Interviewer: The starting design is a 91-residue minibinder against a bacterial HNH endonuclease.

The target sequence is: MLEERNTTVETEEELYQAVKQAMKDDRIERKRHLENRKSIYPEVYEVATKAFKRNPYVITEVLIRAKGVCEKCNKKAPFNRASDGSPYLEVHHIKRLVDGGEDTVENAMAVCPNCHRELHYG

The binder starts as: SEENAKLLIEWSLQMVEDLEKISMKDSEEVEEFLYNILMLLEELAEYSEKYKKIYEEGIKYIMRIISAENEEEYKKYAREFRNYLEEALNQ

Co-folded model of the target and the binder:
């Protein structure tokens, strides 16, 4: 529970590890759903996967760092995902991988969909 | 909620509008947009059977776009996808 950081959890590190573990557990279930959908629509998901060779650990770390707040506009995520309850933010590479950017936490930011679209054109 | 589902459709529509403006030769950018659209529609599919059908139709449009052989086909399929999402949003 990101919004209840002031309960019995004594340190920021303990909260960070608890959120990190919860996101990993949800990722196992999301992976199972994605593999099922890949078996039905393989061409679409291969294009999507190839274009976005992402380290899942980087994605998870960036979303944890953001704590449900868009890192561009500083507003809360617009809502929580129906699929897993997590805040709806998208991960954007600051420098595109094709331009020599690295798939790292330092080269990534969590953004709301409005800011994400703006970053592609801004 | 229904409001959130409409937001997911609106964001998908905005991404498809942007896709129409991108050349198919900018393949990484096209793939990045298609990935984001796919993720938006996957989330939408979780809301109800009505929205799952929009996801399933969206998949068909995405397949047409990645199969396009030239810019005219690519733009045509992207425009058809935009029109579909506009209609879906008004329902």
């Amino acid at each position: 529970m990101l919004e209840e950081r002031n309960t019995t959890v004594e340190t920021e590190e303990e909260l960070y590890q608890a959120v990190k573990q919860a996101m990993k557990d949800d990722r196992i279930e999301r992976k199972r759903h994605l593999e099922n959908r890949k078996s039905i629509y393989p061409e679409v998901y291969e294009v999507a996967t190839k274009a976005f060779k992402r380290n899942p650990y980087v994605i998870t770390e960036v979303l944890i760092r953001a704590k449900g707040v868009c890192e561009k506009c500083n507003k809360k995520a617009p809502f929580n995902r129906a699929s897993d309850g997590s805040p709806y933010l998208e991960v954007h590479h600051i420098k595109r991988l094709v331009d020599g950017g690295e798939d790292t936490v330092e080269n990534a930011m969590a953004v709301c969909p409005n800011c994400h679209r703006e970053l592609h054109y801004g | 909620s229904e409001e959130n589902a409409k937001l997911l459709i609106e964001w998908s529509l905005q991404m498809v509008e942007d896709l129409e403006k991108i050349s198919m030769k900018d393949s990484e950018e096209v793939e990045e947009f298609l990935y984001n659209i796919l993720m938006l529609l996957e989330e939408l599919a979780e809301y109800s059977e009505k929205y799952k059908k929009i996801y399933e139709e969206g998949i068909k449009y995405i397949m047409r776009i990645i199969s396009a052989e030239n810019e005219e086909e690519y733009k045509k399929y992207a425009r058809e996808f935009r029109n579909y999402l506009e209609e879906a949003l008004n329902q």

How does it sit?

Designer: Its first helix lays Leu7, Leu8 and Trp11 against target Phe79, while Asp18 forms a salt bridge with target Arg117. The second runs past target His120, Tyr88 and Tyr45, and the third rests on target Val44. The structures are all computed, so every binding effect is a prediction, not a measurement.

Interviewer: Rate the binder mutations p.Leu38Tyr and p.Glu42Leu together: helpful, harmful or neutral?

Designer: Helpful, in the prediction, so this mutant becomes the running best. The binder shifts, and position 38 moves from target Val44 and Tyr45 to Ala48. Leu42 gives up glutamate's salt bridge to target Arg37 and hydrogen bond to Tyr45, and lies against Tyr41, Val44 and Tyr45. That greasy patch plausibly suits leucine, but either mutation could be responsible.

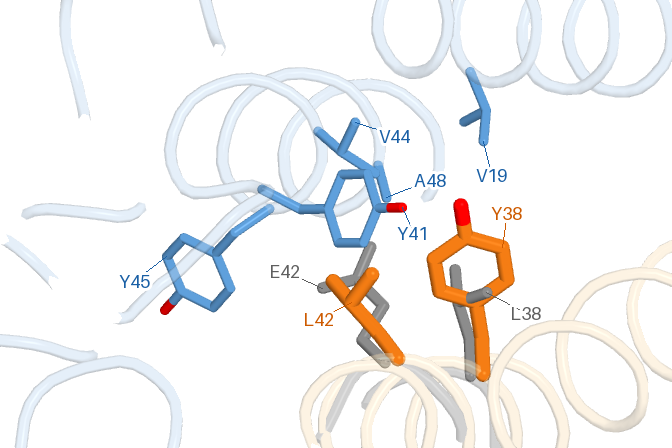
Binder p.Leu38Tyr and p.Glu42Leu near target Tyr41, Val44, Tyr45 and Ala48, with the old binder overlaid on the new pose, old side chains gray, new ones orange and target residues blue. Each close-up shows one of several predicted models, with close polar atoms joined by dashes; the discussion ignores those that don't recur across predictions.

Interviewer: What is the net effect of adding p.Gln14Ile and p.Glu69Ile?

Designer: A large predicted loss, with no reliable placement of the binder. Gln14 rests against target Arg117, while Glu69 is in a loop with no lasting target contact. Branched, nonpolar isoleucine may be a poor neighbor for arginine, though the loop mutation could also matter.

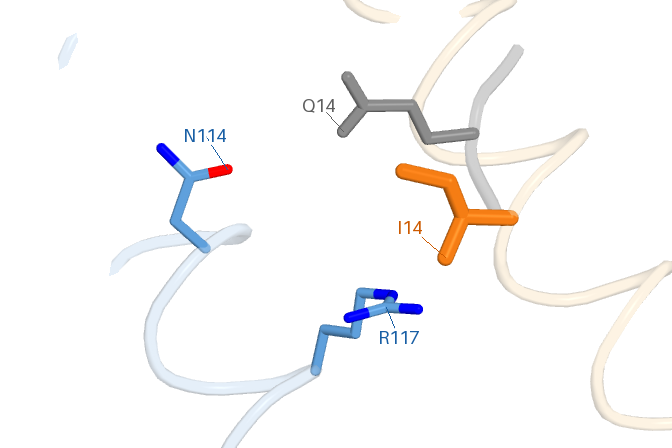
Binder p.Gln14Ile near target Asn114 and Arg117.

Interviewer: Does p.Phe33Leu leave binding intact?

Designer: No, it impairs predicted binding. Phe33, on the second helix, touches target His120 and Tyr121, whereas leucine reaches only His120. Binder Asp26 also loses its salt bridge to target Arg96. The broad ring seems better at spanning two aromatic partners.

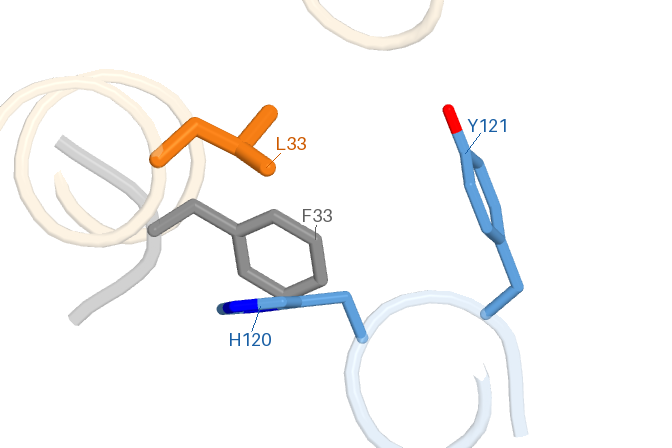
Binder p.Phe33Leu beside target His120 and Tyr121.

Interviewer: True or false: a mutant with p.Trp11Phe and p.Leu42Glu would outperform the running best.

Designer: False, it is predicted to fall far short, with no dependable pose. Trp11 covers target Pro78, Phe79 and Pro113 and hydrogen-bonds to Asn114. Phenylalanine is smaller and cannot donate that bond. Since the starting design docks with Glu42, I suspect the tryptophan loss, without being able to isolate it.

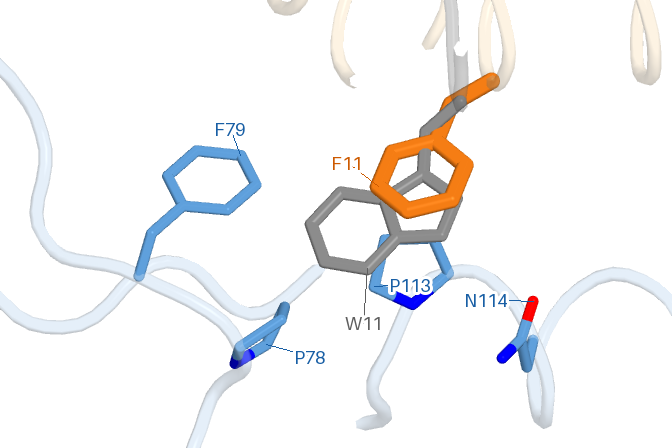
Binder p.Trp11Phe among target Pro78, Phe79, Pro113 and Asn114.

Interviewer: Does the mutant with p.Asn4Glu and p.Met63Glu bind less well than the running best?

Designer: Yes, far less well by prediction, and its position is uncertain. Asn4 touches target Phe79, while Met63, on the third helix, currently has no steady partner. Two added negative charges may be unwelcome, but the contacts leave the cause open.

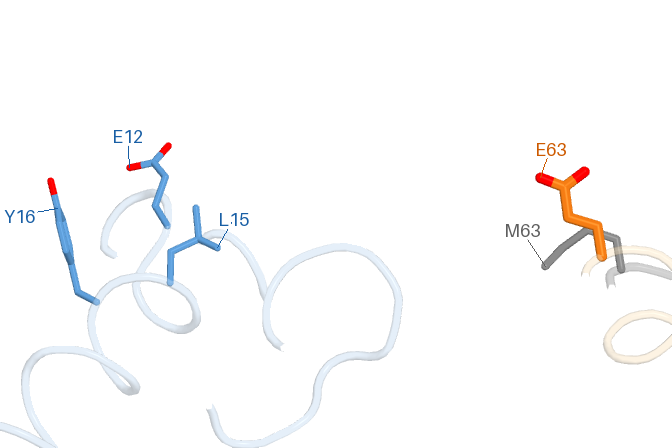
Binder p.Met63Glu near target Glu12, Leu15 and Tyr16.

Interviewer: How would you rate p.Glu31Tyr?

Designer: It hurts predicted binding. Glu31 only grazes target Phe52 and Arg54. Tyrosine meets target Leu2 and Arg5 in a shifted pose, while binder Asp26 and Glu28 lose contacts with target Arg96 and Leu97. The new packing apparently fails to repay those losses.

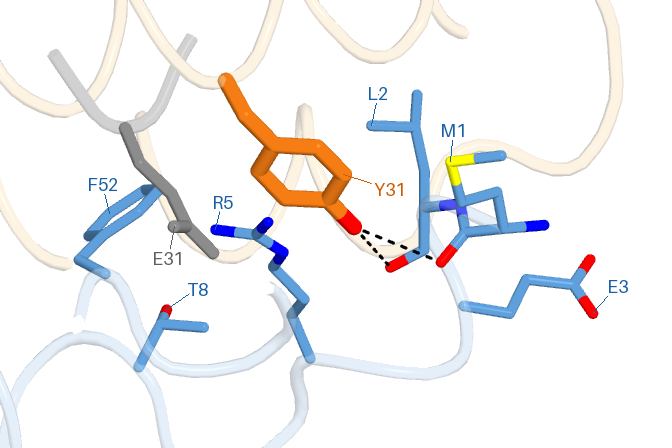
Binder p.Glu31Tyr near target Leu2, Arg5 and Phe52.

Interviewer: What is the net effect of p.Glu32Phe with p.Tyr35Phe?

Designer: A large computed loss, leaving no trustworthy pose. Glu32 hydrogen-bonds to target His92, His116 and His120. Tyr35 bonds to target Thr49 and leans on Phe52 and Arg54. Phenylalanine can make none of those hydrogen bonds, and its bulk may crowd the histidines, though the two effects are entangled.

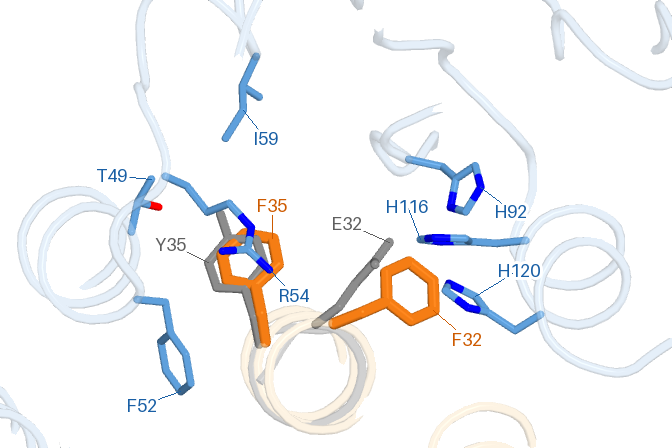
Binder p.Glu32Phe and p.Tyr35Phe overlaid on the earlier pose, near target Thr49, Phe52, His92, His116 and His120.

Interviewer: Does binding survive p.Glu32Lys with p.Leu40Asp?

Designer: No, the prediction is severely impaired, with no convincing placement. Lysine reverses the charge facing the target's histidines, and aspartate replaces a leucine resting on target Tyr88 with a short acid. Either could be costly.

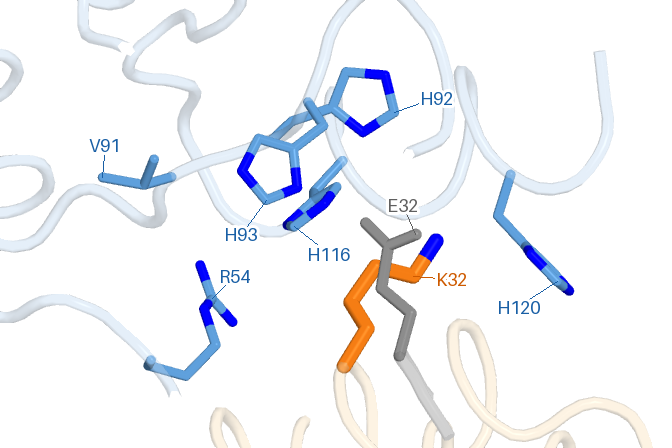
Binder p.Glu32Lys near target His92, His116 and His120.

Interviewer: True or false: p.Glu32Gln would outperform the running best.

Designer: False, they roughly tie in the prediction, and the running best stays. Glutamine loses the three histidine hydrogen bonds but still touches target His120, while binder Asn36 gains a bond to target Glu90. So the charge looks dispensable here, provided perhaps that size and polarity are kept.

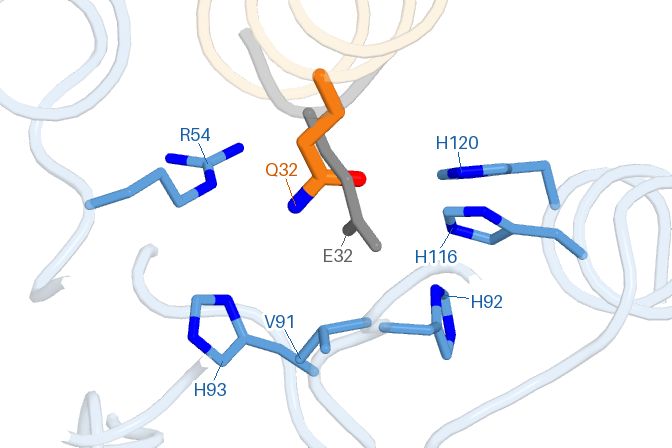
Binder p.Glu32Gln near target His92, His116 and His120.

Interviewer: Does the p.Leu40Arg mutant bind less well?

Designer: No, it is predicted to bind better and becomes the running best. Position 40 trades packing on target Tyr88 for a salt bridge with Glu90. The pose shifts, costing binder Asp26 its bridge to target Arg96 and binder Glu32 its bond to His120. A long positive side chain seems to suit this spot, and the same target acid might have repelled the earlier aspartate.

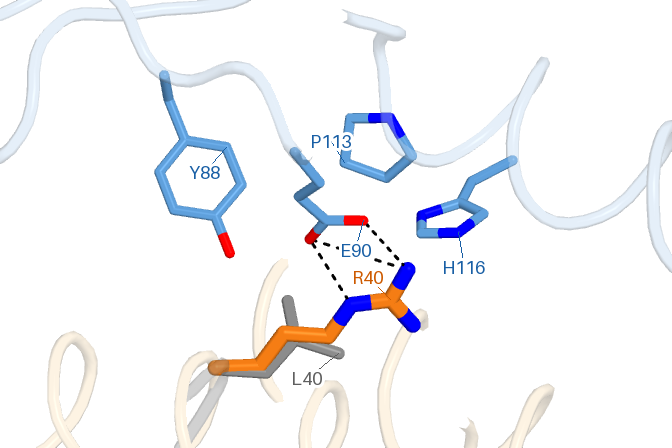
Binder p.Leu40Arg near target Tyr88 and Glu90, with the old binder overlaid on the new pose.

Interviewer: Rate p.Tyr35Glu with p.Glu46Thr.

Designer: The pair hurts, by prediction. Glu35 keeps tyrosine's contacts with target Phe52 and Arg54 and adds a salt bridge to Arg54, while position 46 still touches target Ser83. But the binder shifts, separating its Glu28 from target Arg96 and breaking its Glu29 bond to His120. An extra salt bridge guarantees nothing.

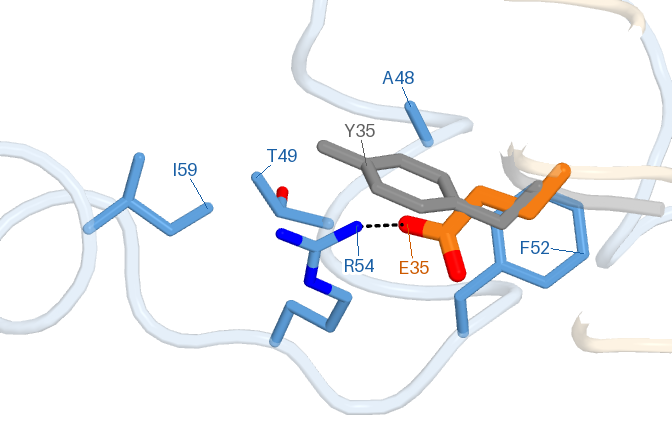
Binder p.Tyr35Glu beside target Phe52 and Arg54.

Interviewer: What is the net effect of p.Tyr35Phe with p.Tyr47Asp?

Designer: A predicted loss. Phe35 preserves the packing against target Phe52 and Arg54. Asp47 hardly reaches target Ala82, where tyrosine rests, and binder Glu43 loses a bond to the backbone of target Ser83. That points tentatively toward position 47.

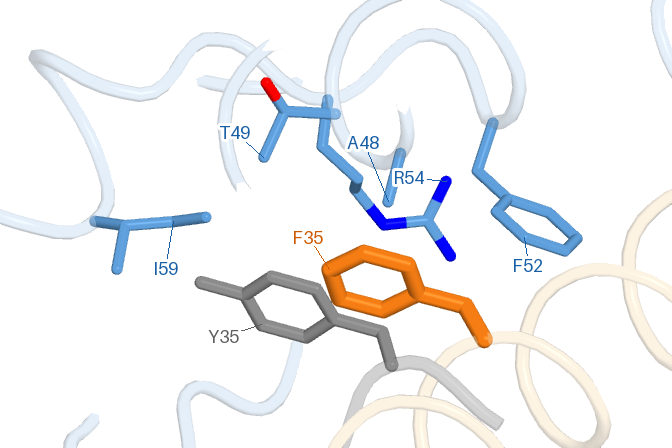
Binder p.Tyr35Phe beside target Phe52 and Arg54.

Interviewer: Does p.Tyr38Glu leave binding intact?

Designer: Yes, and it improves the prediction, giving a new running best. The pose shifts, taking position 38 from target Ala48 to Val9 and Glu12. Binder Glu31 gains a salt bridge to target Arg54 and binder Tyr35 meets Glu12, while binder Glu28 leaves target Arg96 and Leu97. Binder Glu31 and Glu38 both sit near target Glu12, which should repel them, so the benefit probably comes from the overall repositioning.

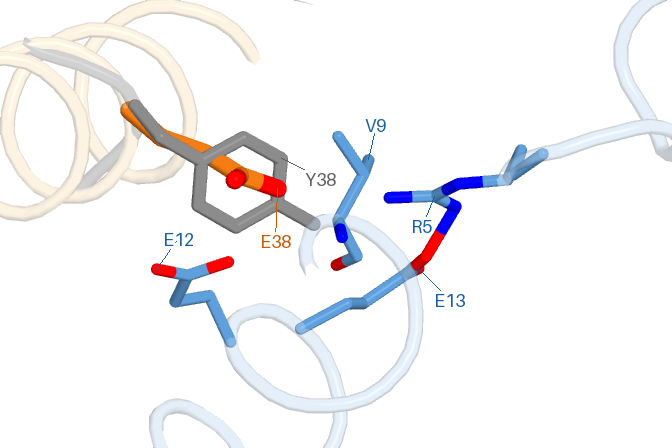
Binder p.Tyr38Glu near target Val9 and Glu12, with the old binder overlaid on the new pose.

Interviewer: True or false: p.Leu7Ile with p.Glu43Tyr would outperform the running best.

Designer: False, the pair is predicted to do far worse. Ile7 still touches target Phe79. Glu43, however, forms a salt bridge with target Arg81 and hydrogen-bonds to Tyr16, Ser83 and the backbone of Ala82 and Ser83. Tyrosine keeps only packing. Losing that network is the likelier cause, even though binder Glu46 picks up bonds to target Tyr16, Lys20 and Ser83.

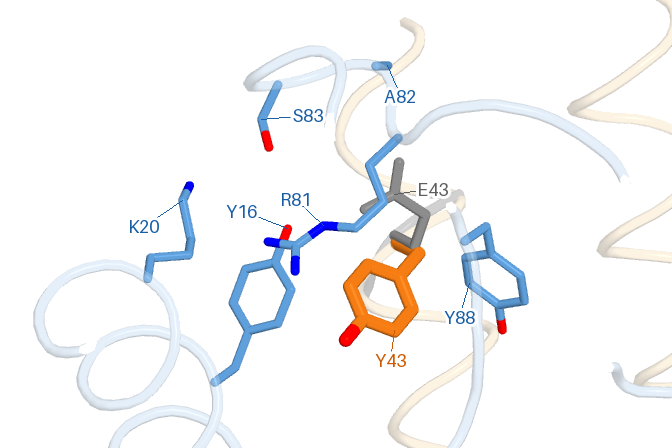
Binder p.Glu43Tyr among target Tyr16, Arg81, Ala82, Ser83 and Tyr88.

Interviewer: Does the p.Leu42His mutant bind less well?

Designer: Yes, less well in the model. Leu42 now lies against target Glu13 and Tyr16. Histidine stays on Tyr16 and hydrogen-bonds to Glu13, but binder Glu43 loses its bond to target Tyr16 and its bridge to Arg81. Disturbing that neighbor seems to outweigh the new bond.

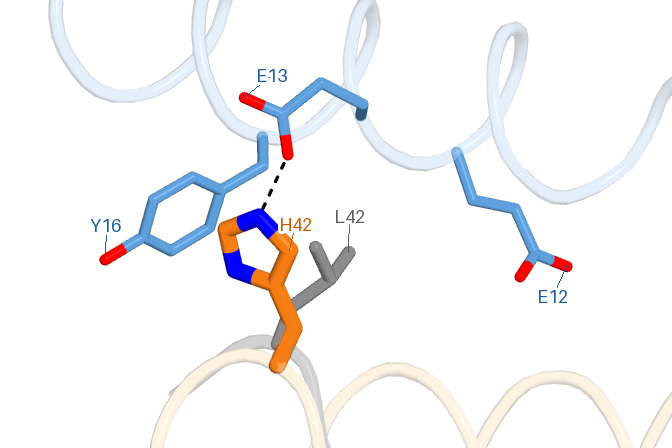
Binder p.Leu42His beside target Glu13 and Tyr16.

Interviewer: And how do you rate p.Ile66Val?

Designer: Neutral in the prediction, so it is not carried forward. Both side chains touch target Ala48 from the third helix, and binder Met39 gains contact with target Glu12. Isoleucine's extra carbon appears to matter little.

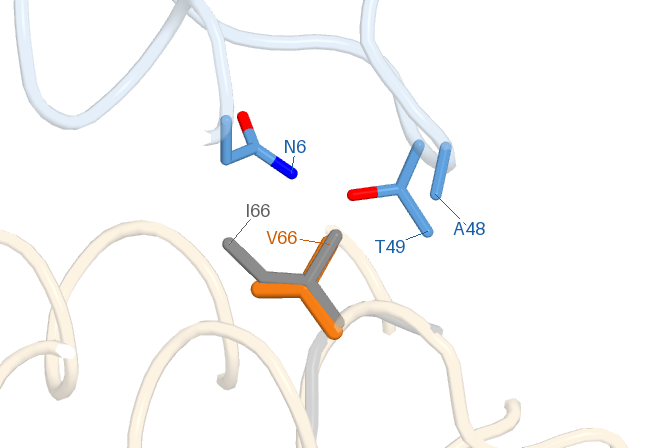
Binder p.Ile66Val beside target Ala48.

Interviewer: Which design is best overall?

Designer: The one carrying p.Leu38Glu, p.Leu40Arg and p.Glu42Leu relative to the start. It is predicted to bind far better, with a confidently modeled interface.

Its sequence is: SEENAKLLIEWSLQMVEDLEKISMKDSEEVEEFLYNIEMRLLELAEYSEKYKKIYEEGIKYIMRIISAENEEEYKKYAREFRNYLEEALNQ

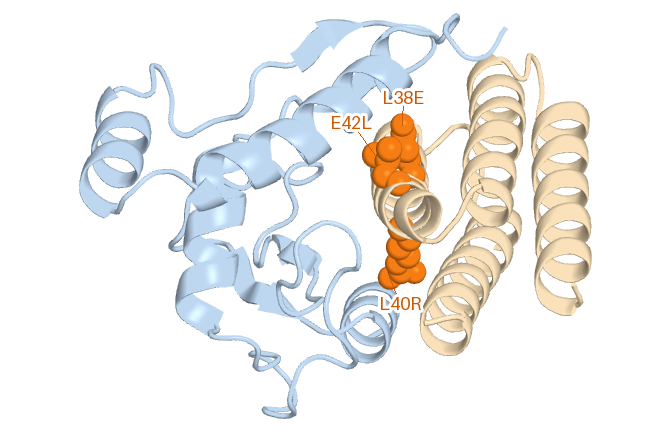
The final complex, with the target pale blue, the binder pale orange and side chains that differ from the start as orange spheres.

Interviewer: What does this target want from a binder?

Designer: The predictions favor a large aromatic like Trp11 over the target's Pro78, Phe79 and Pro113, another at binder 33 against His120, and a long positive side chain at 40 facing Glu90. They favor glutamate at 43 for target Arg81 and its neighboring backbone, with leucine at 42 against Tyr16. Glutamate beats tyrosine at 31 and 38, perhaps through its effect on the pose. Position 32 tolerates glutamate or glutamine, and 66 isoleucine or valine.

They argue against shrinking Phe33 or gaining a local contact at the expense of established ones. Replacing Trp11, Gln14, Glu43 or Tyr47, or putting phenylalanine or lysine at 32, also looks risky, although those warnings come from paired mutations.